# Nanobody substitutions against a plasmid maintenance system killer protein

Target, a plasmid maintenance system killer protein from Actinomycetes (possibly one domain of it): MIQSFGARETEELFVRGYARRWHPQLCVAATRKLSILDAASSMQDLAAIQSLRLEKLAGKREGTWSIRVNKQWRIVFQWGIDGPEGVELSDYHA

Starting nanobody: QVQLVESGGGLVQAEGSLRLSCLVSGDVDGLGTSGWYRQAPGKQREFVARITANGFTSYADSVRGRFTISKDNSKKTLYLQMGSLQPEDTAVYYCRLYYYGVYWGQGTQVTVSS

In silico complex, binder last:
């Protein structure tokens, strides 16, 4: 279960289902991926879903992971004791 | 400042139905992402059902097709309609809300007799 967010706009997206910063189609797609992340009990659950393209990020904070939303956008997070923490919708080039 | 209160639990015979309600009070203007979890004696709390702010639903495999989650944002109420109940569904049922933080209700007992 998601425990915290790394950005206020991502938190609003999860709480409200939309955020004015992002196009409605991205909000829908990202909300679906956030729901999958929230449902995960372990990293193995995420790894089993190949379409998420779970990967460990290089050169950033140690222990940061990502799952794919589309060709431009990903959700980054850390896996804490009780689940995903610091969850953020991020551009691949950010 | 946010409180969740479950109701609608009780004793029911196998194959019966129950409807749980979770009333959310406090400084909220919607239900955010919310769901139901359950804990049977001697077991860990497990996921049952979730509904997102956009209305997308997901269910644990053990309840899919028998349980339906819904919400009424104007009443600040989350629902779980439970059908075809079996003794294995016996547990304390908790509602959970993510609304700028994690909130849990106190739980309501559901007991399914054979």
């Amino acid at each position: 279960m998601i425990q915290s967010f790394g950005a206020r706009e991502t938190e609003e997206l999860f709480v409200r289902g939309y955020a004015r910063r992002w196009h409605p189609q991205l909000c829908v797609a990202a909300t679906r991926k956030l729901s999958i992340l929230d449902a995960a009990s372990s990293m193995q659950d995420l790894a089993a879903i190949q379409s998420l393209r779970l990967e460990k990020l290089a050169g950033k904070r140690e222990g940061t992971w990502s799952i794919r939303v589309n060709k431009q956008w990903r959700i980054v997070f850390q896996w804490g004791i009780d689940g995903p923490e610091g969850v953020e919708l991020s551009d691949y080039h950010a | 400042q946010v409180q969740l209160v479950e109701s609608g639990g009780g004793l029911v015979q196998a194959e019966g139905s129950l409807r749980l309600s979770c009333l959310v009070s406090g400084d909220v203007d919607g239900l955010g992402t919310s769901g139901w979890y359950r804990q049977a004696p001697g077991k860990q709390r497990e996921f049952v059902a979730r509904i997102t702010a956009n209305g997308f639903t997901s269910y644990a495999d053990s309840v899919r097709g028998r349980f339906t989650i819904s919400k009424d944002n104007s009443k600040k109420t989350l629902y779980l309609q439970m059908g075809s109940l079996q003794p294995e569904d016996t547990a304390v049922y908790y509602c959970r809300l993510y609304y700028y933080g994690v909130y849990w209700g106190q739980g309501t007992q559901v007991t399914v007799s054979s």

The target site comprised a helical patch (Glu11, Glu12, Phe14, Val15, Arg16), a second helical stretch from Val28 to Ala39, and the loop residues Met1, Ile2, Phe5 and Gly17. The nanobody's CDR3 covered the first patch and the N-terminus, CDR1 met Phe14 and Arg16, and CDR2 reached from Arg16 to the second stretch. Numbering is sequential along each chain and follows no antibody scheme.

All structures and outcomes here came from a structural model, so they are plausible predictions that no experiment has checked.

## 1. R50I

R50I, in CDR2, was predicted to stabilize the complex greatly and became the running best. Arginine had formed a salt bridge with target Asp38 and packed against Ala39; isoleucine lay against Ser35 and Asp38. A compact hydrophobic side chain probably fitted this helix face better than a long, charged one.

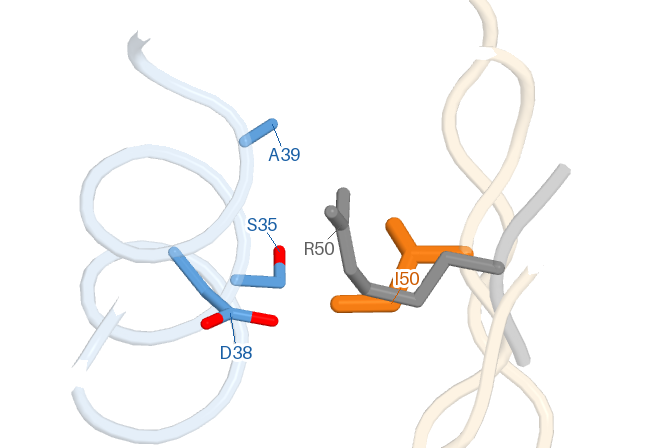
R50I beside Ser35, Asp38 and Ala39, with the old side chain gray, the new one orange and target residues blue. Here and below, any dashes link polar atoms that lie close in one sampled model; only those that persist from model to model count as bonds in the text.

## 2. Y98V

With Y98V, in CDR3, the modelled interface deteriorated sharply. Tyrosine had contacted target Phe5, Glu11, Phe14 and Val15 and hydrogen-bonded to Glu11. Valine, short and without a hydroxyl, reached only Phe14. A new hydrogen bond from binder Tyr37 to target Asp38 did not compensate.

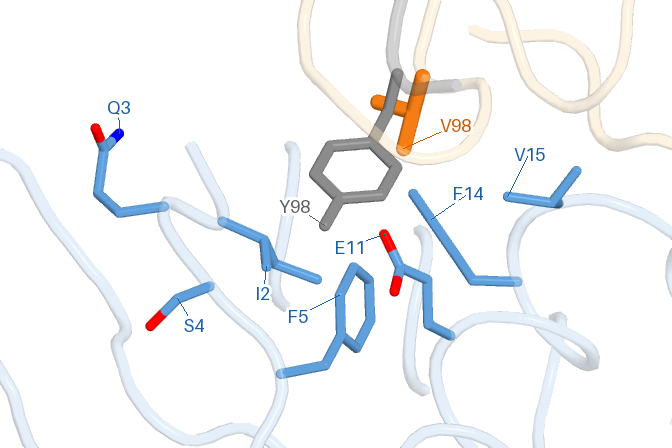
Y98V with target Phe5, Glu11, Phe14 and Val15.

## 3. Y100L

Y100L, also in CDR3, was far inferior by the score. The tyrosine had rested on target Glu11 and Val15, whereas leucine only grazed Glu11. Hydrophobicity alone seemed insufficient where a flat ring had covered the helix.

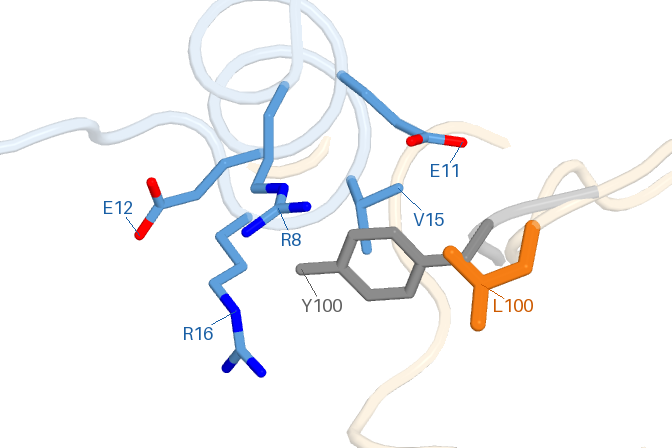
Y100L near target Glu11 and Val15.

## 4. V102L

The predicted effect of V102L was positive, and it joined R50I in the running best. This CDR3 valine had only brushed target Ile2 and Gln3. Leucine, longer by one carbon, packed against Met1 and Gln3, probably filling space beside the N-terminus.

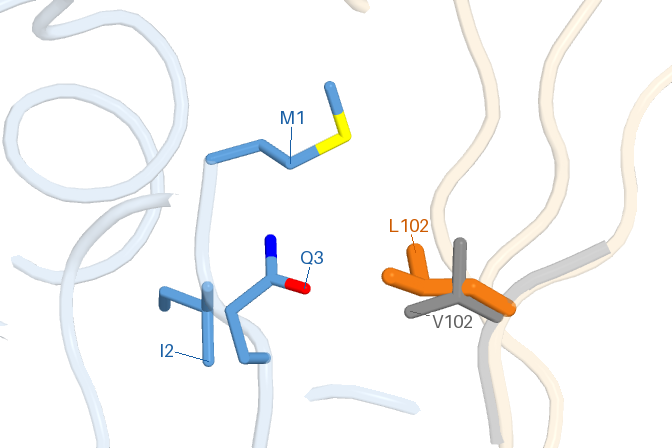
V102L beside target Met1, Ile2 and Gln3.

## 5. Y100F

Y100F left the score essentially unchanged and was not kept. Tyrosine had contacted target Arg8, Glu11 and Val15; phenylalanine retained the last two and exchanged Arg8 for Glu12 and Arg16. Together with step 3, this suggested that the ring mattered more than its hydroxyl.

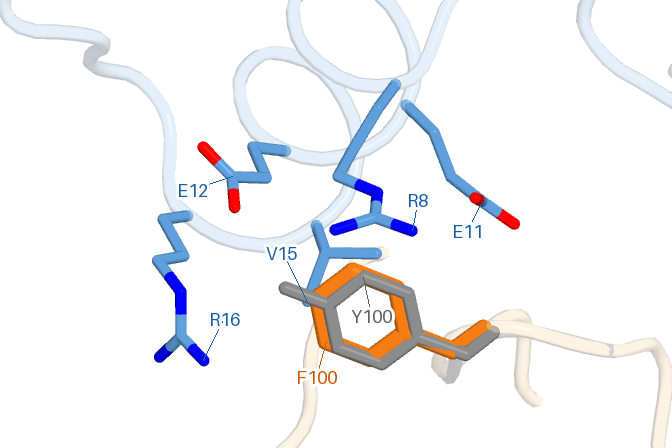
Y100F with target Arg8, Glu11, Glu12, Val15 and Arg16.

## 6. T33N and Y99I

Together, T33N in CDR1 and Y99I in CDR3 were predicted to destabilize the complex. Asparagine stayed against target Phe14 but lost threonine's hydrogen bond to its backbone, while isoleucine kept little of tyrosine's contact with Val15. Either loss could have been responsible.

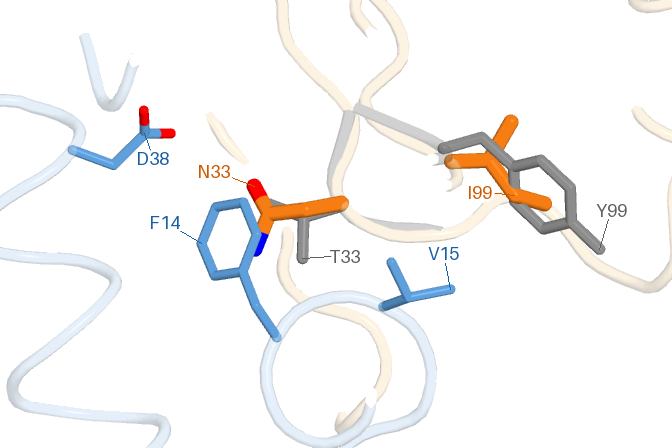
T33N and Y99I near target Phe14 and Val15.

## 7. Y98K

Y98K had a strongly negative predicted effect. The model could not place this variant reliably, so its contacts were unknown. Although lysine might in principle pair with target Glu11, its flexible, charged chain was probably a poor replacement for a ring against Phe5, Phe14 and Val15.

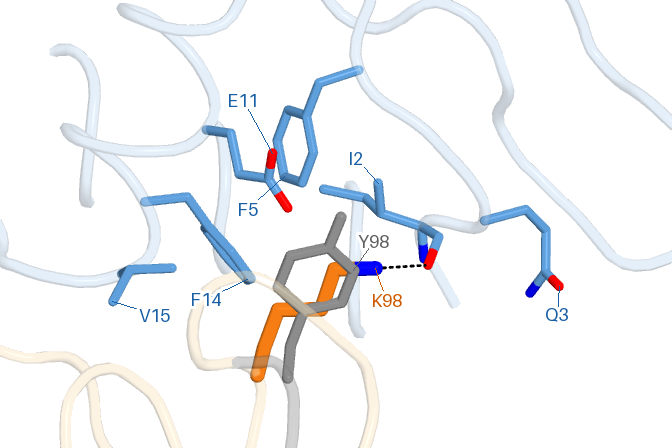
Y98K with target Phe5, Glu11, Phe14 and Val15.

## 8. T52S and Y100I

Combining T52S in CDR2 with Y100I gave a design far inferior by the score. Binder Thr52 had contacted target Thr31, and binder Tyr100 the first helical patch, but the variant's binding geometry was too uncertain to interpret. Losing the ring was a plausible cause, given step 3, though serine may have contributed.

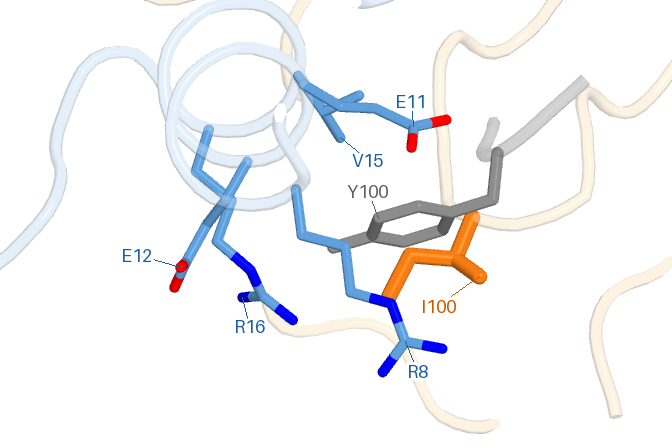
Y100I, one of the two substitutions, near target Arg8, Glu11 and Val15.

## 9. G32F and Y98V

The modelled interface deteriorated when G32F, in CDR1, accompanied Y98V. Phenylalanine made only marginal contact with target Val15, as glycine had, and valine again reached just Phe14. The setback was milder than in step 2, but the running best had changed since then, so G32F could not be credited.

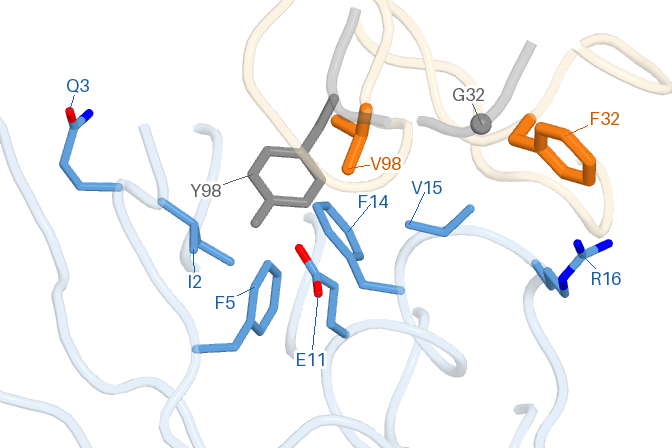
G32F and Y98V near target Phe5, Glu11, Phe14 and Val15.

## 10. R96M

R96M, in CDR3, was predicted to destabilize the complex. Arginine had formed a salt bridge with target Asp38, while methionine hardly reached either Asp38 or Met1. The likely problem was giving up the charge pair without gaining firm packing.

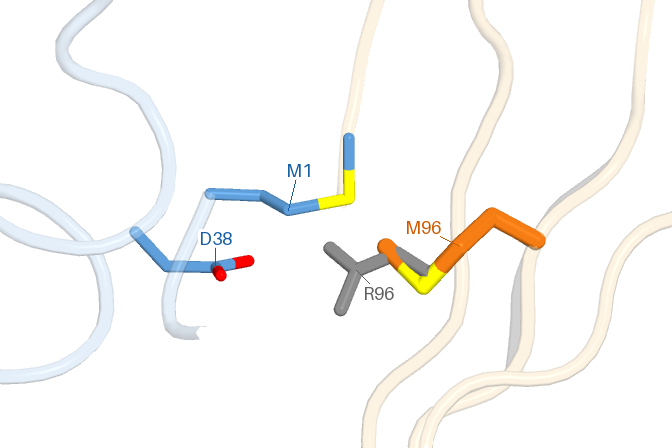
R96M with target Met1 and Asp38.

## 11. G101D

The predicted effect of G101D was negative. This CDR3 glycine had skimmed target Glu11; aspartate found no lasting partner, and binder Leu102 lost contact with target Gln3. Repulsion from Glu11 or reduced loop flexibility were possible causes, but the contacts did not settle the matter.

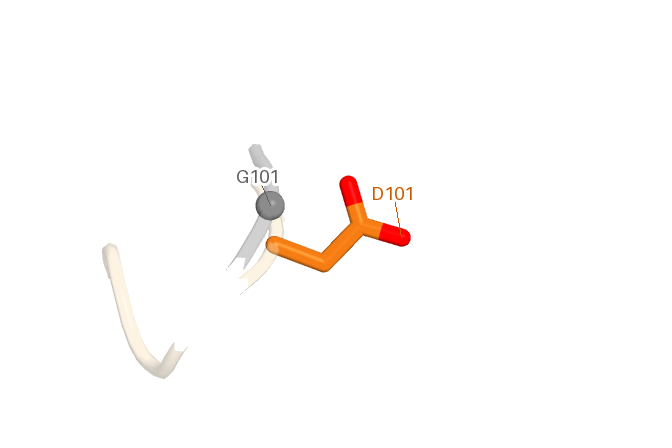
G101D, with no target residue close enough to be drawn.

## 12. N54R and Y100G

N54R, in CDR2, and Y100G were jointly predicted to destabilize the complex severely. Asparagine had rested on target Gly17; arginine hydrogen-bonded to that backbone and also reached Val28 and Thr31. Glycine replaced the tyrosine's packing with only a backbone hydrogen bond to target Glu11, and binder Tyr98 lost its own bond to Glu11. The missing ring was the likelier cause, although neither substitution was tested alone.

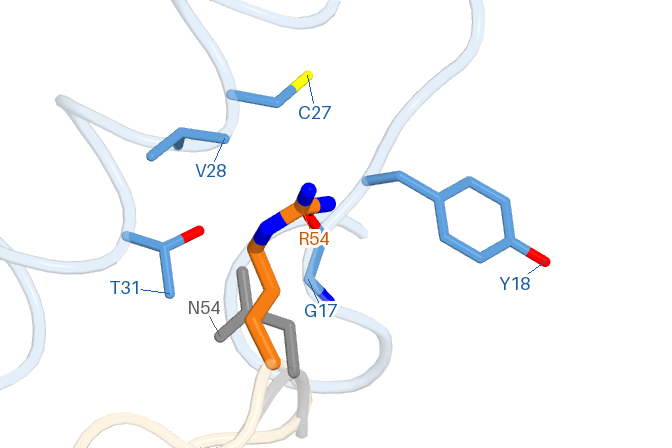
N54R, one of the two substitutions, with target Gly17, Val28 and Thr31.

## 13. F56E and Y100N

The pair F56E, in CDR2, and Y100N was inferior by the score. Glutamate traded phenylalanine's contact with target Val28 for a salt bridge to Arg32. Asparagine gave up the ring's packing and hydrogen-bonded to target Glu11 through the backbone, while binder Tyr98 lost its Phe5 contact and Glu11 bond. New polar contacts apparently did not offset these losses, but each substitution's share remained unknown.

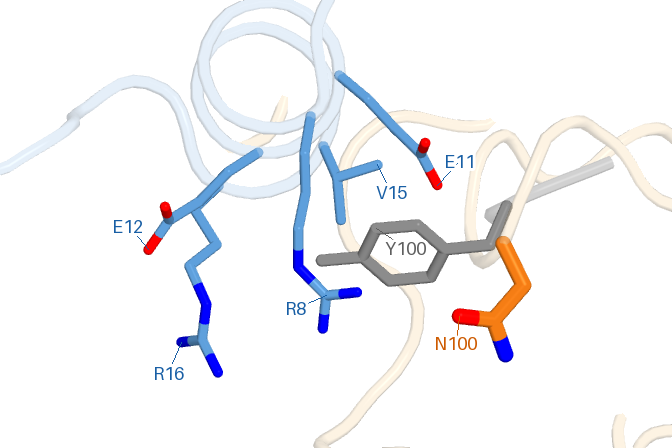
Y100N, one of the two substitutions, near target Arg8, Glu11 and Val15.

## 14. R96W and L102F

With R96W and L102F, the modelled interface improved, and both entered the running best. Tryptophan gave up the salt bridge to target Asp38 and packed on Met1. Phenylalanine kept leucine's Met1 contact but not the one with Gln3. Binder Thr33 also gained a backbone hydrogen bond with target Phe14, and binder Tyr100 a hydrogen bond to target Glu12. Aromatic rings pack well against methionine, which may explain the gain, though neither substitution could be credited separately.

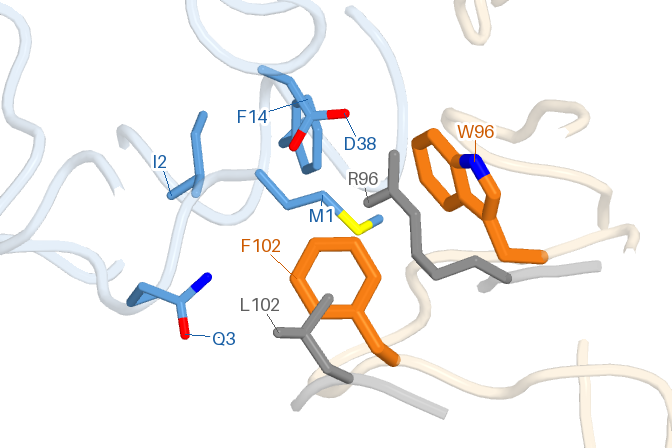
R96W and L102F with target Met1, Gln3 and Asp38.

## 15. I50R and W96R

I50R and W96R, which restored both starting arginines, had a strongly negative predicted effect. Isoleucine had packed against target Ser35 and Asp38, and tryptophan against Met1; the variant gave no dependable structure to compare. The result agreed with step 1 but did not isolate position 96.

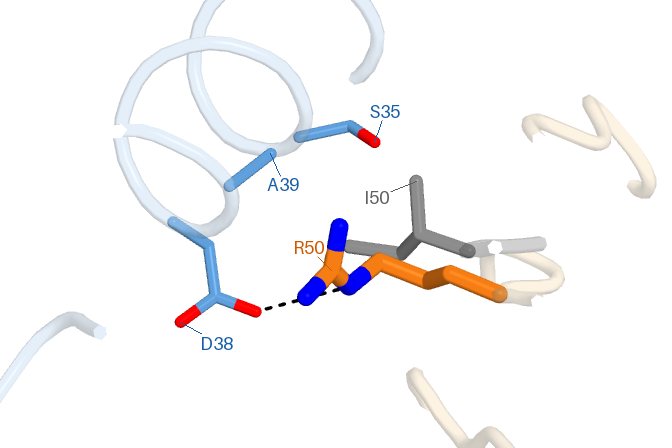
I50R, one of the two substitutions, beside target Ser35, Asp38 and Ala39.

## 16. A53W

A53W, in CDR2, made the modelled interface deteriorate greatly. Alanine had sat against target Arg16. Tryptophan kept that contact, hydrogen-bonded to the Arg16 backbone and reached Gly17, but binder Thr33 lost its backbone-to-backbone bond with target Phe14. The bulky ring may have displaced the neighboring loop, although the contacts alone hardly explained so large a drop.

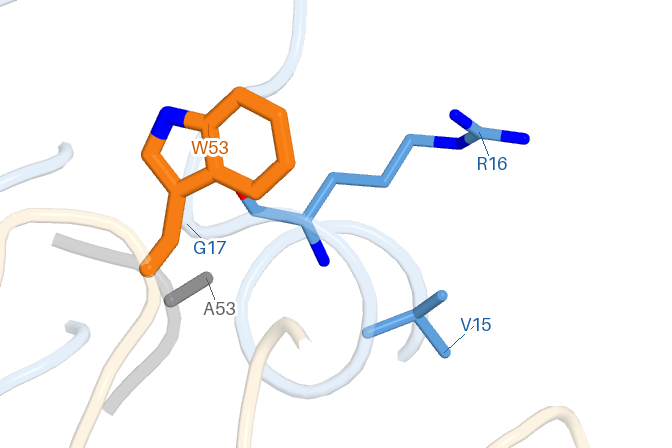
A53W with target Val15, Arg16 and Gly17.

## 17. N54L

N54L was inferior by the score. Leucine stayed against target Gly17 and added Val28 and Thr31, but could not reproduce asparagine's hydrogen bond to the Gly17 backbone. That bond seemed worth more than the extra hydrophobic contact.

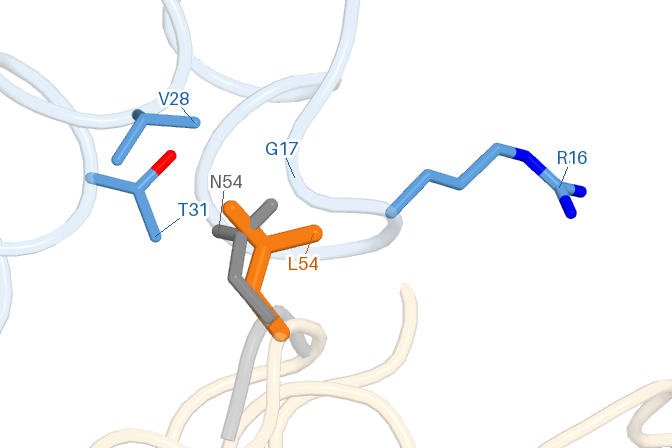
N54L with target Gly17, Val28 and Thr31.

## The final design

The best design came from step 14 and carried R50I, R96W and L102F, the last by way of V102L. It was far superior to the start by the score, and its interface was predicted with confidence.

Final nanobody: QVQLVESGGGLVQAEGSLRLSCLVSGDVDGLGTSGWYRQAPGKQREFVAIITANGFTSYADSVRGRFTISKDNSKKTLYLQMGSLQPEDTAVYYCWLYYYGFYWGQGTQVTVSS

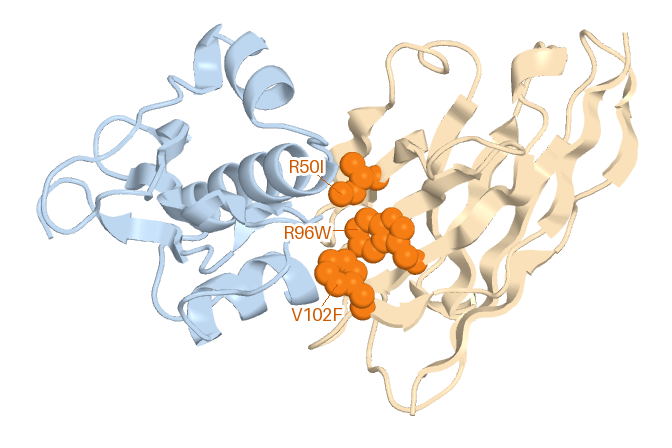
The whole final complex, with the target pale blue, the binder pale orange and side chains that differ from the start as orange spheres.

## What the predictions favor

The predictions favored aromatic CDR3 side chains on the first helical patch. Binder position 98 did best with tyrosine, which spanned target Phe5, Phe14 and Val15 and hydrogen-bonded to Glu11. Position 100 accepted tyrosine or phenylalanine over Glu11 and Val15. Around target Met1, the model preferred large hydrophobic groups, with binder Trp96 and Phe102 together joining framework Tyr37 and Trp104.

In CDR2, the preferred residues were a compact isoleucine at 50 against target Ser35 and Asp38, a small alanine at 53, and a hydrogen-bonding asparagine at 54 for the Gly17 backbone. Binder Thr33, bonded to target Phe14, and binder Asp29, paired with target Arg16, also remained, though neither was tested alone.

The predictions argued against removing the rings at binder positions 98 and 100, and against arginine at 50, tryptophan at 53, leucine at 54, methionine at 96 and aspartate at 101. A salt bridge to target Asp38 appeared dispensable when good packing took its place.